# Designing a minibinder for an Erwiniaceae carrier domain

A serine flanked by an aspartate and a leucine, the motif where carrier proteins typically attach their cofactor, marks this site on a carrier domain-containing protein from Erwiniaceae. The site is mostly helical and mixes acidic with hydrophobic side chains. The binder is an 89-residue minibinder. Every structure and every effect on binding described here comes from a prediction model, with nothing measured.

Target sequence: MPQQSRTYLQSAIISAVSKVKSLSITGIATESDLVYDLNMDSLELQEMVIMLEEDYGITIQDQDLVEVRTISQLIERWYQRRGMMLSSVE

Starting binder: NLKILSVEELEELMKEKSAKGNKIIKKLFKRLAKFVKEGKPLEDLRELFAEIEEEMEKSGISKEEQALFYRVFRQAILLVKAREKKKKQ

Folding the sequences together gives this model.
């Protein structure tokens, strides 16, 4: 199966957060806390999931969000659950 | 792509998905269905969702049941947002 690149996944998540929160993409760091720094609530996180699937073809399962605080952590979790390492793609 | 459902279609989806669910998931779907039928705005859905998440956490429902609820909930979000967009146009 084709794998999403880290760059594409990161860009997609930043874009989705930008649209949900009406924030400039330059104001969204991958290390920012989605809840405490970016002020996303649970509804907005679900809106982000919708956009990722609808607009970017990225499926986020609810298990991907467990104990995730930042965009970087979401990316790491997404790859981890699918048995892929970010630094090694075969 | 998620299809934007009518109120009636969403109710049918909730009935289908809760048919073999436990008492907790059925209760949560009933609350969501009532909300959608009442035509309330997205901001009110935010408050309901916070209450539902607290109830799911306290009740200890399985991850599979939580995932089922969230899939249906996302359909409700789409319906409410489409309804809000039509009112603003």
């Amino acid at each position: 199966m084709p794998q999403q690149s880290r760059t594409y996944l990161q860009s997609a998540i930043i874009s989705a957060v930008s649209k949900v929160k009406s924030l400039s993409i330059t104001g969204i760091a991958t290390e920012s806390d989605l809840v405490y720094d970016l002020n996303m609530d649970s509804l907005e996180l679900q809106e982000m999931v919708i956009m990722l699937e609808e607009d970017y073809g990225i499926t986020i399962q609810d298990q991907d969000l467990v104990e995730v605080r930042t965009i970087s952590q979401l990316i790491e979790r997404w790859y981890q659950r699918r048995g892929m390492m970010l630094s090694s793609v075969e | 792509n998620l299809k934007i459902l009518s109120v009636e279609e969403l109710e049918e989806l909730m009935k289908e998905k809760s048919a073999k669910g436990n008492k907790i998931i059925k209760k949560l779907f009933k609350r969501l269905a009532k909300f959608v039928k009442e035509g309330k705005p997205l901001e009110d859905l935010r408050e309901l969702f916070a209450e539902i998440e607290e109830e799911m956490e306290k009740s200890g429902i399985s991850k599979e049941e939580q995932a089922l609820f969230y899939r249906v909930f996302r359909q409700a979000i789409l319906l409410v947002k489409a309804r809000e967009k039509k009112k603003k146009q």

In the starting model, the binder's third and fourth helices and its N-terminal loop meet the target. Each variant is built on the running best, initially this design, and compared with it.

## 1. Binder position 54

With arginine in place of Glu54, predicted binding is about the same as for the running best. Neither side chain keeps a steady contact from this spot on helix 3, which may be why reversing the charge matters so little. The mutation is not kept.

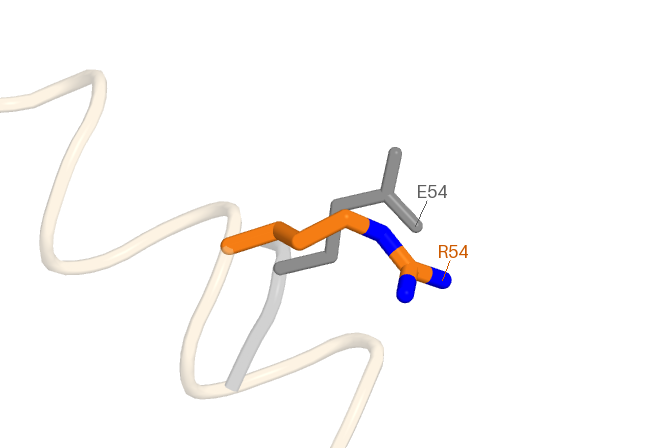
Arginine in place of binder Glu54, with the old side chain gray and the new one orange; target residues, blue in these close-ups, are too distant to appear. Dashes in these pictures mark polar contacts in a single prediction; the text follows the consensus of the predictions, so the two can differ.

## 2. Binder position 46

The variant with methionine in place of Arg46 is predicted to bind far more weakly than the running best. On helix 3, the arginine forms a salt bridge with target Asp41 and rests against target Leu43. Methionine offers a long nonpolar chain but no charge, and the model finds no reliable binding pose. The lost salt bridge is a likely cause.

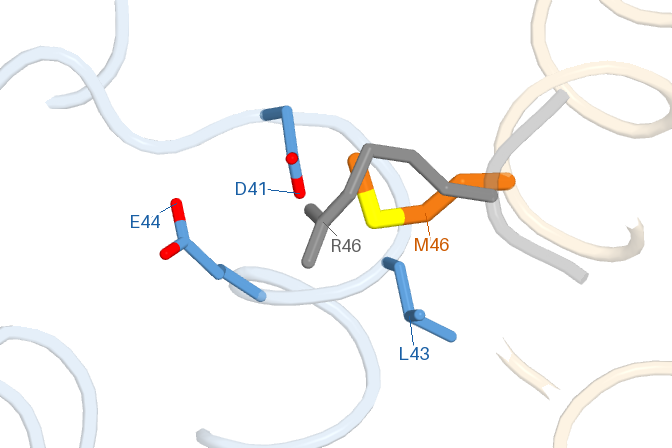
Methionine in place of binder Arg46, beside target Asp41, Leu43 and Glu44.

## 3. Binder positions 2 and 46

Arginine in place of Leu2, with isoleucine in place of Arg46, brings a large predicted impairment. The original loop leucine lies against target Ile50 and Glu54, and its backbone hydrogen-bonds to the latter. The variant has no dependable pose. Losing Arg46 could be enough to explain that, so the effect at position 2 is unknown.

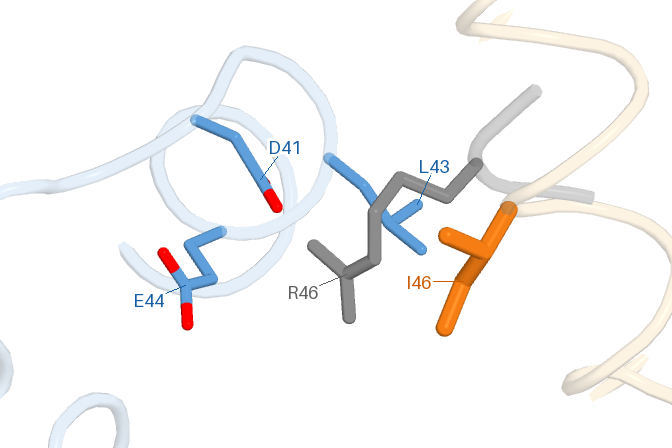
Isoleucine in place of binder Arg46, near target Asp41, Leu43 and Glu44.

## 4. Binder positions 46 and 53

Methionine in place of Arg46, with serine in place of Glu53, is expected to bind far more loosely than the running best. Both original residues make polar contacts, Glu53 through a hydrogen bond to target Ser42. The model cannot settle on a placement, as with the methionine alone, so little is learned about the serine.

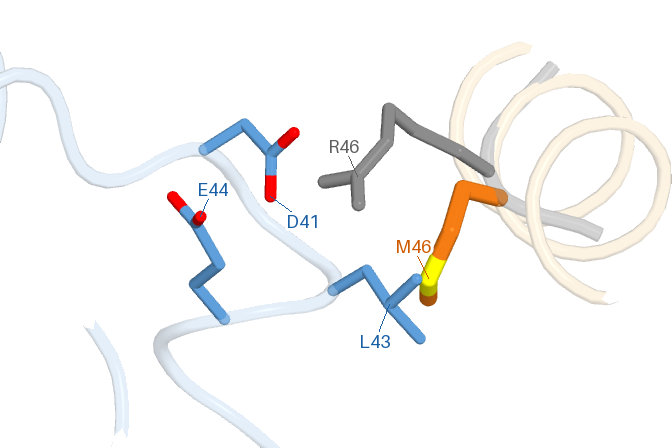
Methionine in place of binder Arg46, overlaid on the earlier pose with target Asp41, Leu43 and Glu44.

## 5. Binder position 74

Set against the running best, the variant with tyrosine in place of Arg74 is far inferior in predicted binding. From helix 4, the arginine hydrogen-bonds to target Gln46, lies along target Val49 and Ile50, and forms a salt bridge with target Asp62. A rigid, neutral ring probably cannot do all three jobs, and no convincing pose emerges.

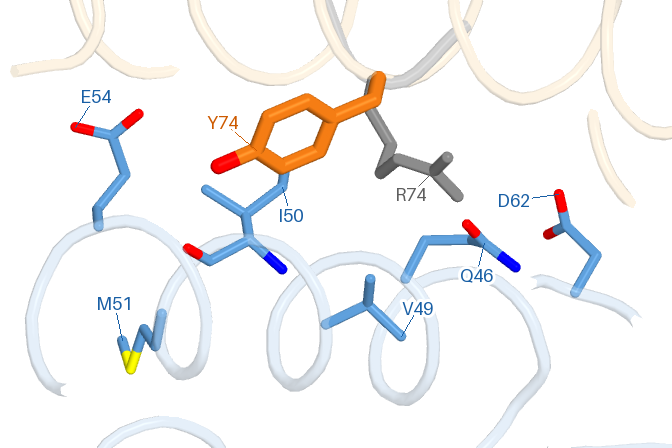
Tyrosine in place of binder Arg74, overlaid on the earlier pose with target Gln46, Val49, Ile50 and Asp62.

## 6. Binder position 46

Histidine in place of Arg46 is a predicted impairment, and the binder's placement becomes uncertain. Histidine is shorter than arginine and mostly neutral, so it seems a poor partner for target Asp41. The predicted loss is smaller than with methionine, perhaps because the side chain is still polar.

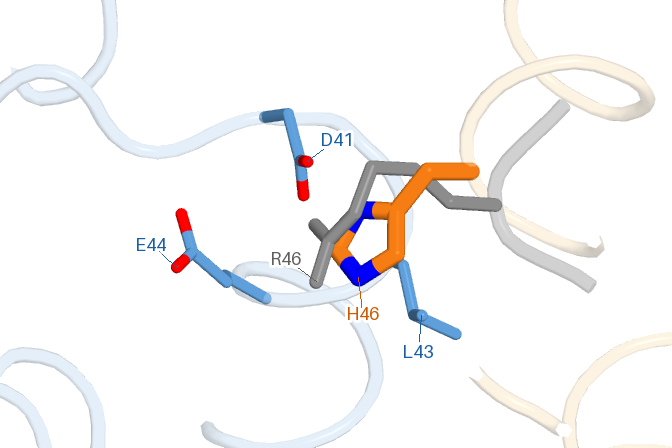
Histidine in place of binder Arg46, beside target Asp41, Leu43 and Glu44.

## 7. Binder position 42

With isoleucine in place of Leu42, predicted binding is much like that of the running best. Both isomers reach from helix 3 to target Leu43, so this hydrophobic contact appears to tolerate a shift in branching. Leucine stays.

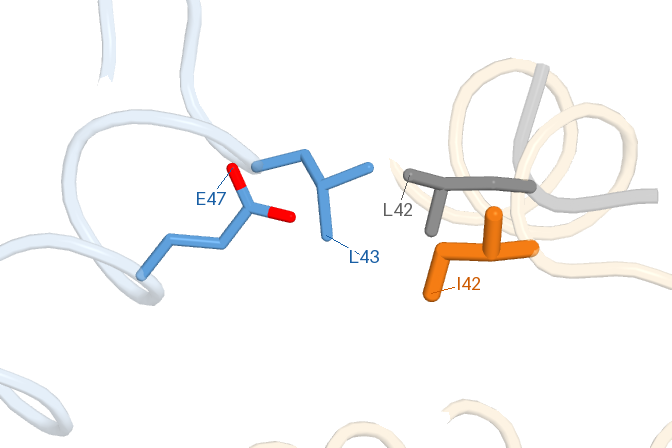
Isoleucine in place of binder Leu42, near target Leu43 and Glu47.

## 8. Binder positions 46 and 78

The variant with leucine in place of Arg46 and phenylalanine in place of Leu78 is modelled as a much weaker binder, with no trustworthy pose. Leu78, on helix 4, originally touches target Ile50. A ring might crowd that contact, but its effect cannot be separated from the loss of the salt bridge at position 46.

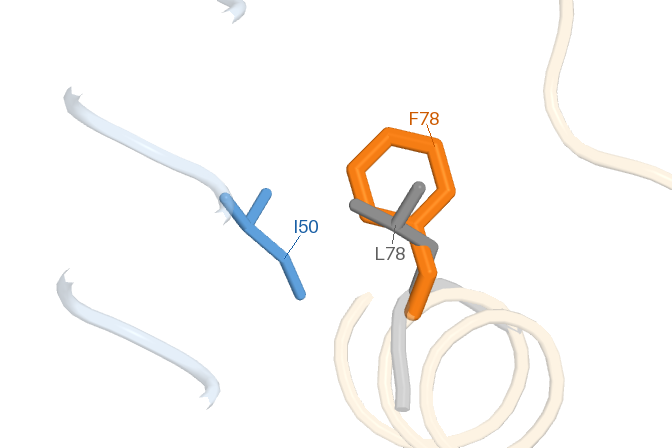
Phenylalanine in place of binder Leu78, overlaid on the earlier pose with target Ile50.

## 9. Binder position 74

Methionine in place of Arg74 gives a severe predicted impairment and leaves the pose unresolved. Methionine could in principle lie along target Val49 and Ile50, but it cannot pair with target Asp62. Together with the tyrosine result, this suggests the position needs arginine's charged, hydrogen-bonding tip.

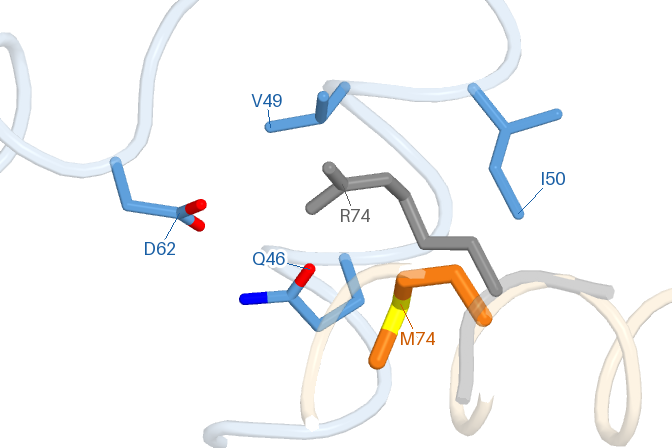
Methionine in place of binder Arg74, overlaid on the earlier pose with target Gln46, Val49, Ile50 and Asp62.

## 10. Binder position 2

With histidine in place of Leu2, predicted binding is hard to tell from the running best. Histidine still touches target Glu54, but loses the backbone hydrogen bond to it and the contact with target Ile50. Those interactions appear dispensable here, although the mutation offers no gain and is dropped.

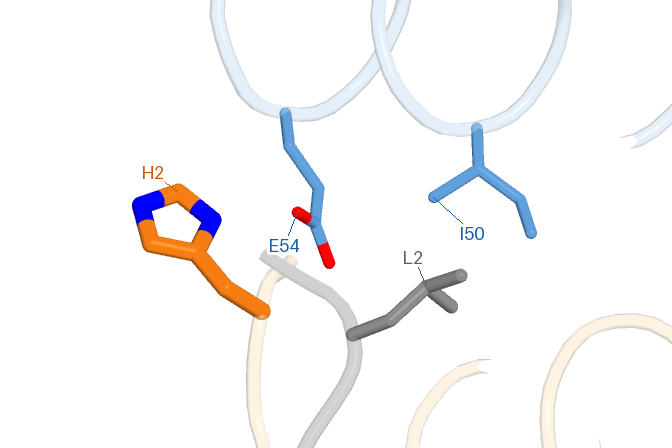
Histidine in place of binder Leu2, near target Ile50 and Glu54.

## 11. Binder position 46

The variant with leucine in place of Arg46 falls far below the running best in predicted binding, and has no reliable pose. Leucine might suit target Leu43 but offers no charge to target Asp41. This mutation alone is thus enough for a loss like that of variant 8.

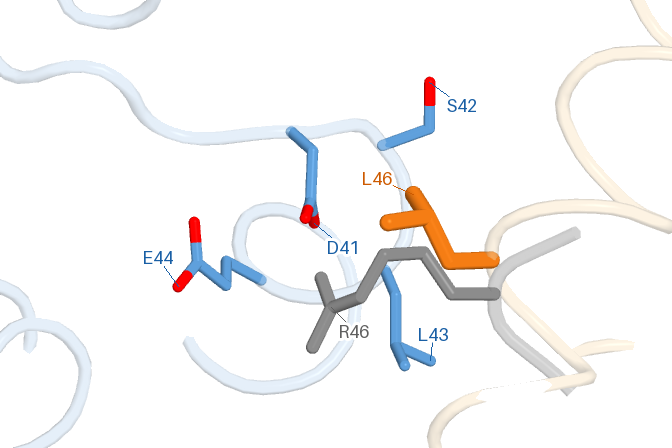
Leucine in place of binder Arg46, beside target Asp41, Ser42, Leu43 and Glu44.

## 12. Binder position 46

Valine in place of Arg46 is another large predicted impairment, again without a settled pose. Valine has neither the reach nor the charge to engage target Asp41. Nonpolar side chains long and short fare alike, pointing to charge as the missing ingredient.

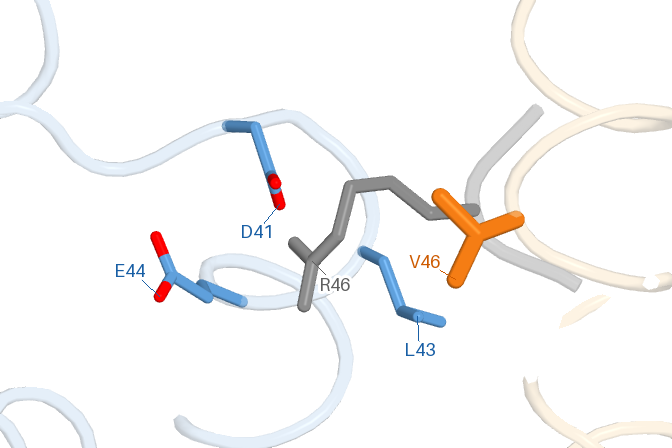
Valine in place of binder Arg46, beside target Asp41, Leu43 and Glu44.

## 13. Binder position 53

With glutamine in place of Glu53, the variant is predicted to bind more tightly than the running best. Glutamine keeps the hydrogen bond to target Ser42 while shedding a negative charge, which may ease repulsion from this acidic surface. Binder Arg46 gains a salt bridge with target Glu44, while binder Lys63 and Tyr70 pick up target Val66 and Leu65, respectively. Binder Phe49 loses touch with target Gln46, and binder Phe73 with target Leu43. This variant becomes the running best.

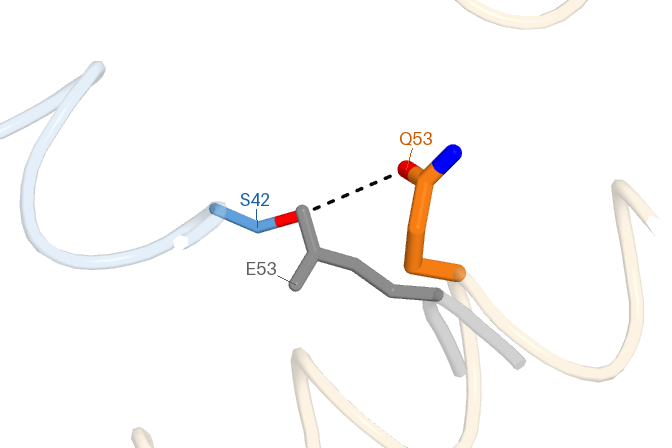
Glutamine in place of binder Glu53, by target Ser42, with the old binder overlaid on the new pose.

## 14. Binder position 50

The variant with asparagine in place of Ala50 is superior to the running best in predicted binding, and is carried forward. Alanine makes no steady contact from helix 3, whereas asparagine grazes target Asp41 and Ser42. A small amide plausibly suits this polar edge. However, binder Gln53 loses its hydrogen bond to target Ser42, so the contacts only partly explain the gain.

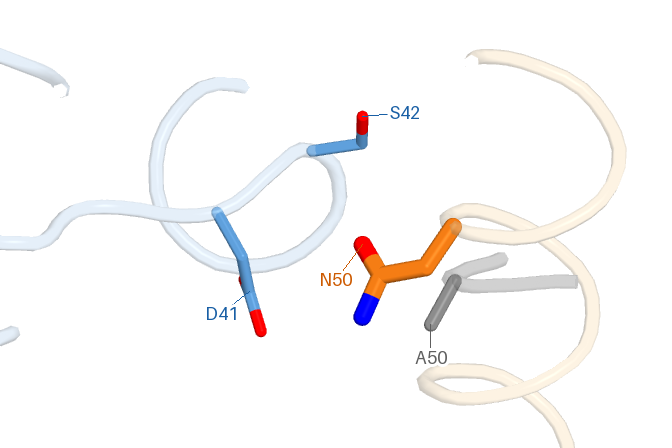
Asparagine in place of binder Ala50, near target Asp41 and Ser42.

## 15. Binder positions 42 and 70

Phenylalanine in place of Leu42, with histidine in place of Tyr70, is a major predicted impairment. Position 42 switches from target Leu43 to Glu47, a less natural partner for a nonpolar ring. On helix 4, tyrosine covers target Gln46, Asp62, Leu65 and Val66, while histidine reaches only Gln46. Nearby contacts also rearrange, and binder Lys63 leaves target Val66. Either mutation, or both, could be responsible.

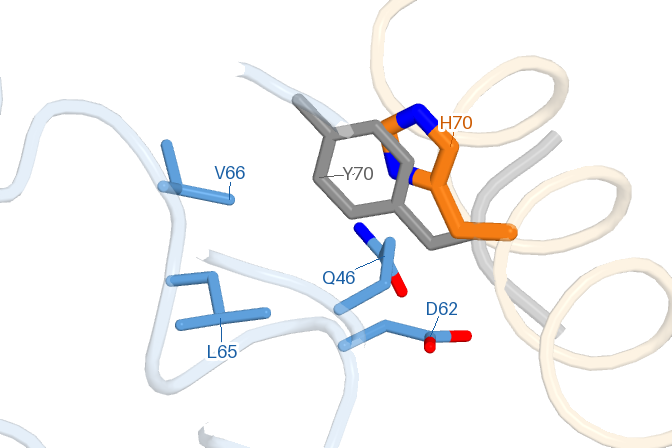
Histidine in place of binder Tyr70, with target Gln46, Asp62, Leu65 and Val66.

## 16. Binder position 67

With valine in place of Ala67, predicted binding is looser than for the running best. Alanine touches target Asp62 from helix 4, and valine adds target Gln63 and Val66. More contact does not help here. The branched side chain may crowd a close approach, or sit less comfortably in the helix.

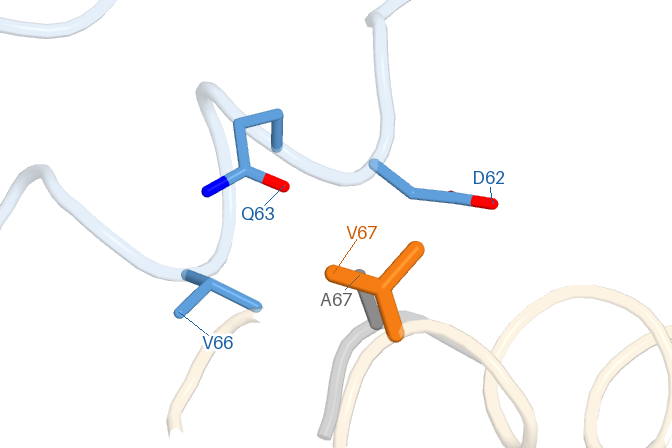
Valine in place of binder Ala67, against target Asp62, Gln63 and Val66.

## 17. Binder positions 64 and 88

The variant with serine in place of Glu64 and alanine in place of Lys88 is predicted to bind better, and becomes the running best. Both positions are on helix 4. Glu64 only brushes target Gln63, and Lys88 and the two new residues make no steady contact. Elsewhere, binder Leu2 gains contact with target Glu54, and binder Ile77 with target Leu43. Removing an acid near an acidic surface may help, but neither mutation can be credited alone.

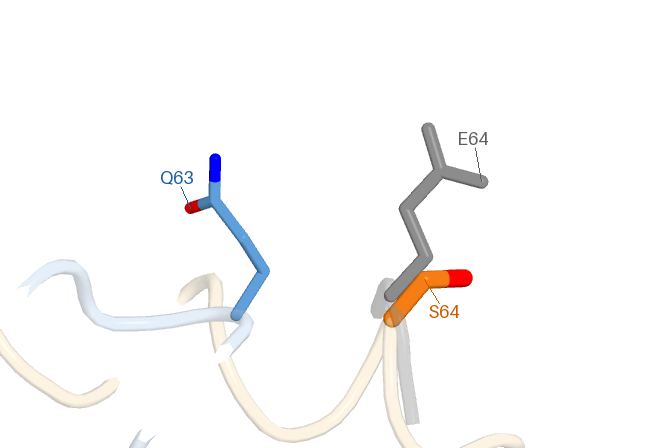
Serine in place of binder Glu64, near target Gln63.

## 18. Binder positions 1 and 2

Phenylalanine in place of Asn1, with glutamine in place of Leu2, brings a large predicted impairment. Position 1 loses its faint contact with target Glu53. Leucine lies against target Ile50, Glu53 and Glu54, whereas glutamine only skims the two glutamates. The loop appears to lose its hold, but histidine gave up Ile50 harmlessly in variant 10, so that contact alone is a doubtful explanation.

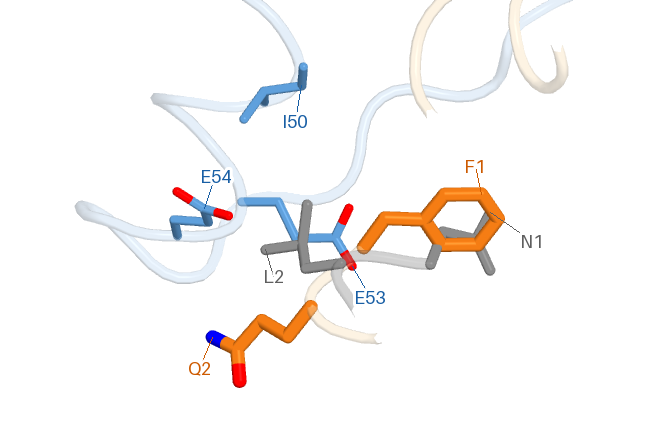
Phenylalanine and glutamine in place of binder Asn1 and Leu2, near target Ile50, Glu53 and Glu54.

## What the predictions favor

The best design is variant 17, which carries Asn50, Gln53, Ser64 and Ala88. It is modelled with a confident interface and predicted to bind far better than the starting design.

Final binder: NLKILSVEELEELMKEKSAKGNKIIKKLFKRLAKFVKEGKPLEDLRELFNEIQEEMEKSGISKSEQALFYRVFRQAILLVKAREKKKAQ

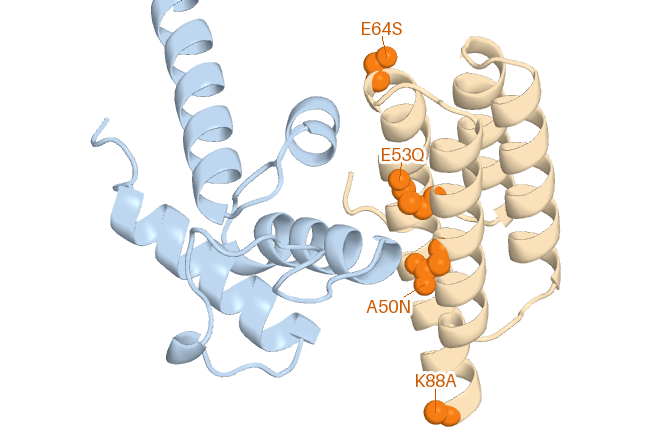
The final complex, with the target pale blue, the binder pale orange and the mutated side chains as orange spheres.

Above all, the predictions favor two binder arginines: Arg46, paired with target Asp41 and Glu44, and Arg74, engaging target Asp62 and Gln46. Every replacement tried at either position lowers predicted binding. Binder Lys81 adds a salt bridge with target Glu47, though it is untested.

Around these charges, binder Leu42, Phe49, Ile77 and Leu78 cover target Leu43 and Ile50, while binder Phe73 and Tyr70 meet target Gln46, the tyrosine extending to Leu65 and Val66. Of these binder positions, only 42 is tested alone, and it accepts leucine or isoleucine.

At the binder's rim, the predictions favor neutral amides at positions 50 and 53, alanine over valine at 67, and Ser64 with Ala88 as a pair. They argue against the paired changes tried at 42 and 70 and at 1 and 2, and most consistently against trading either arginine for a hydrophobic side chain.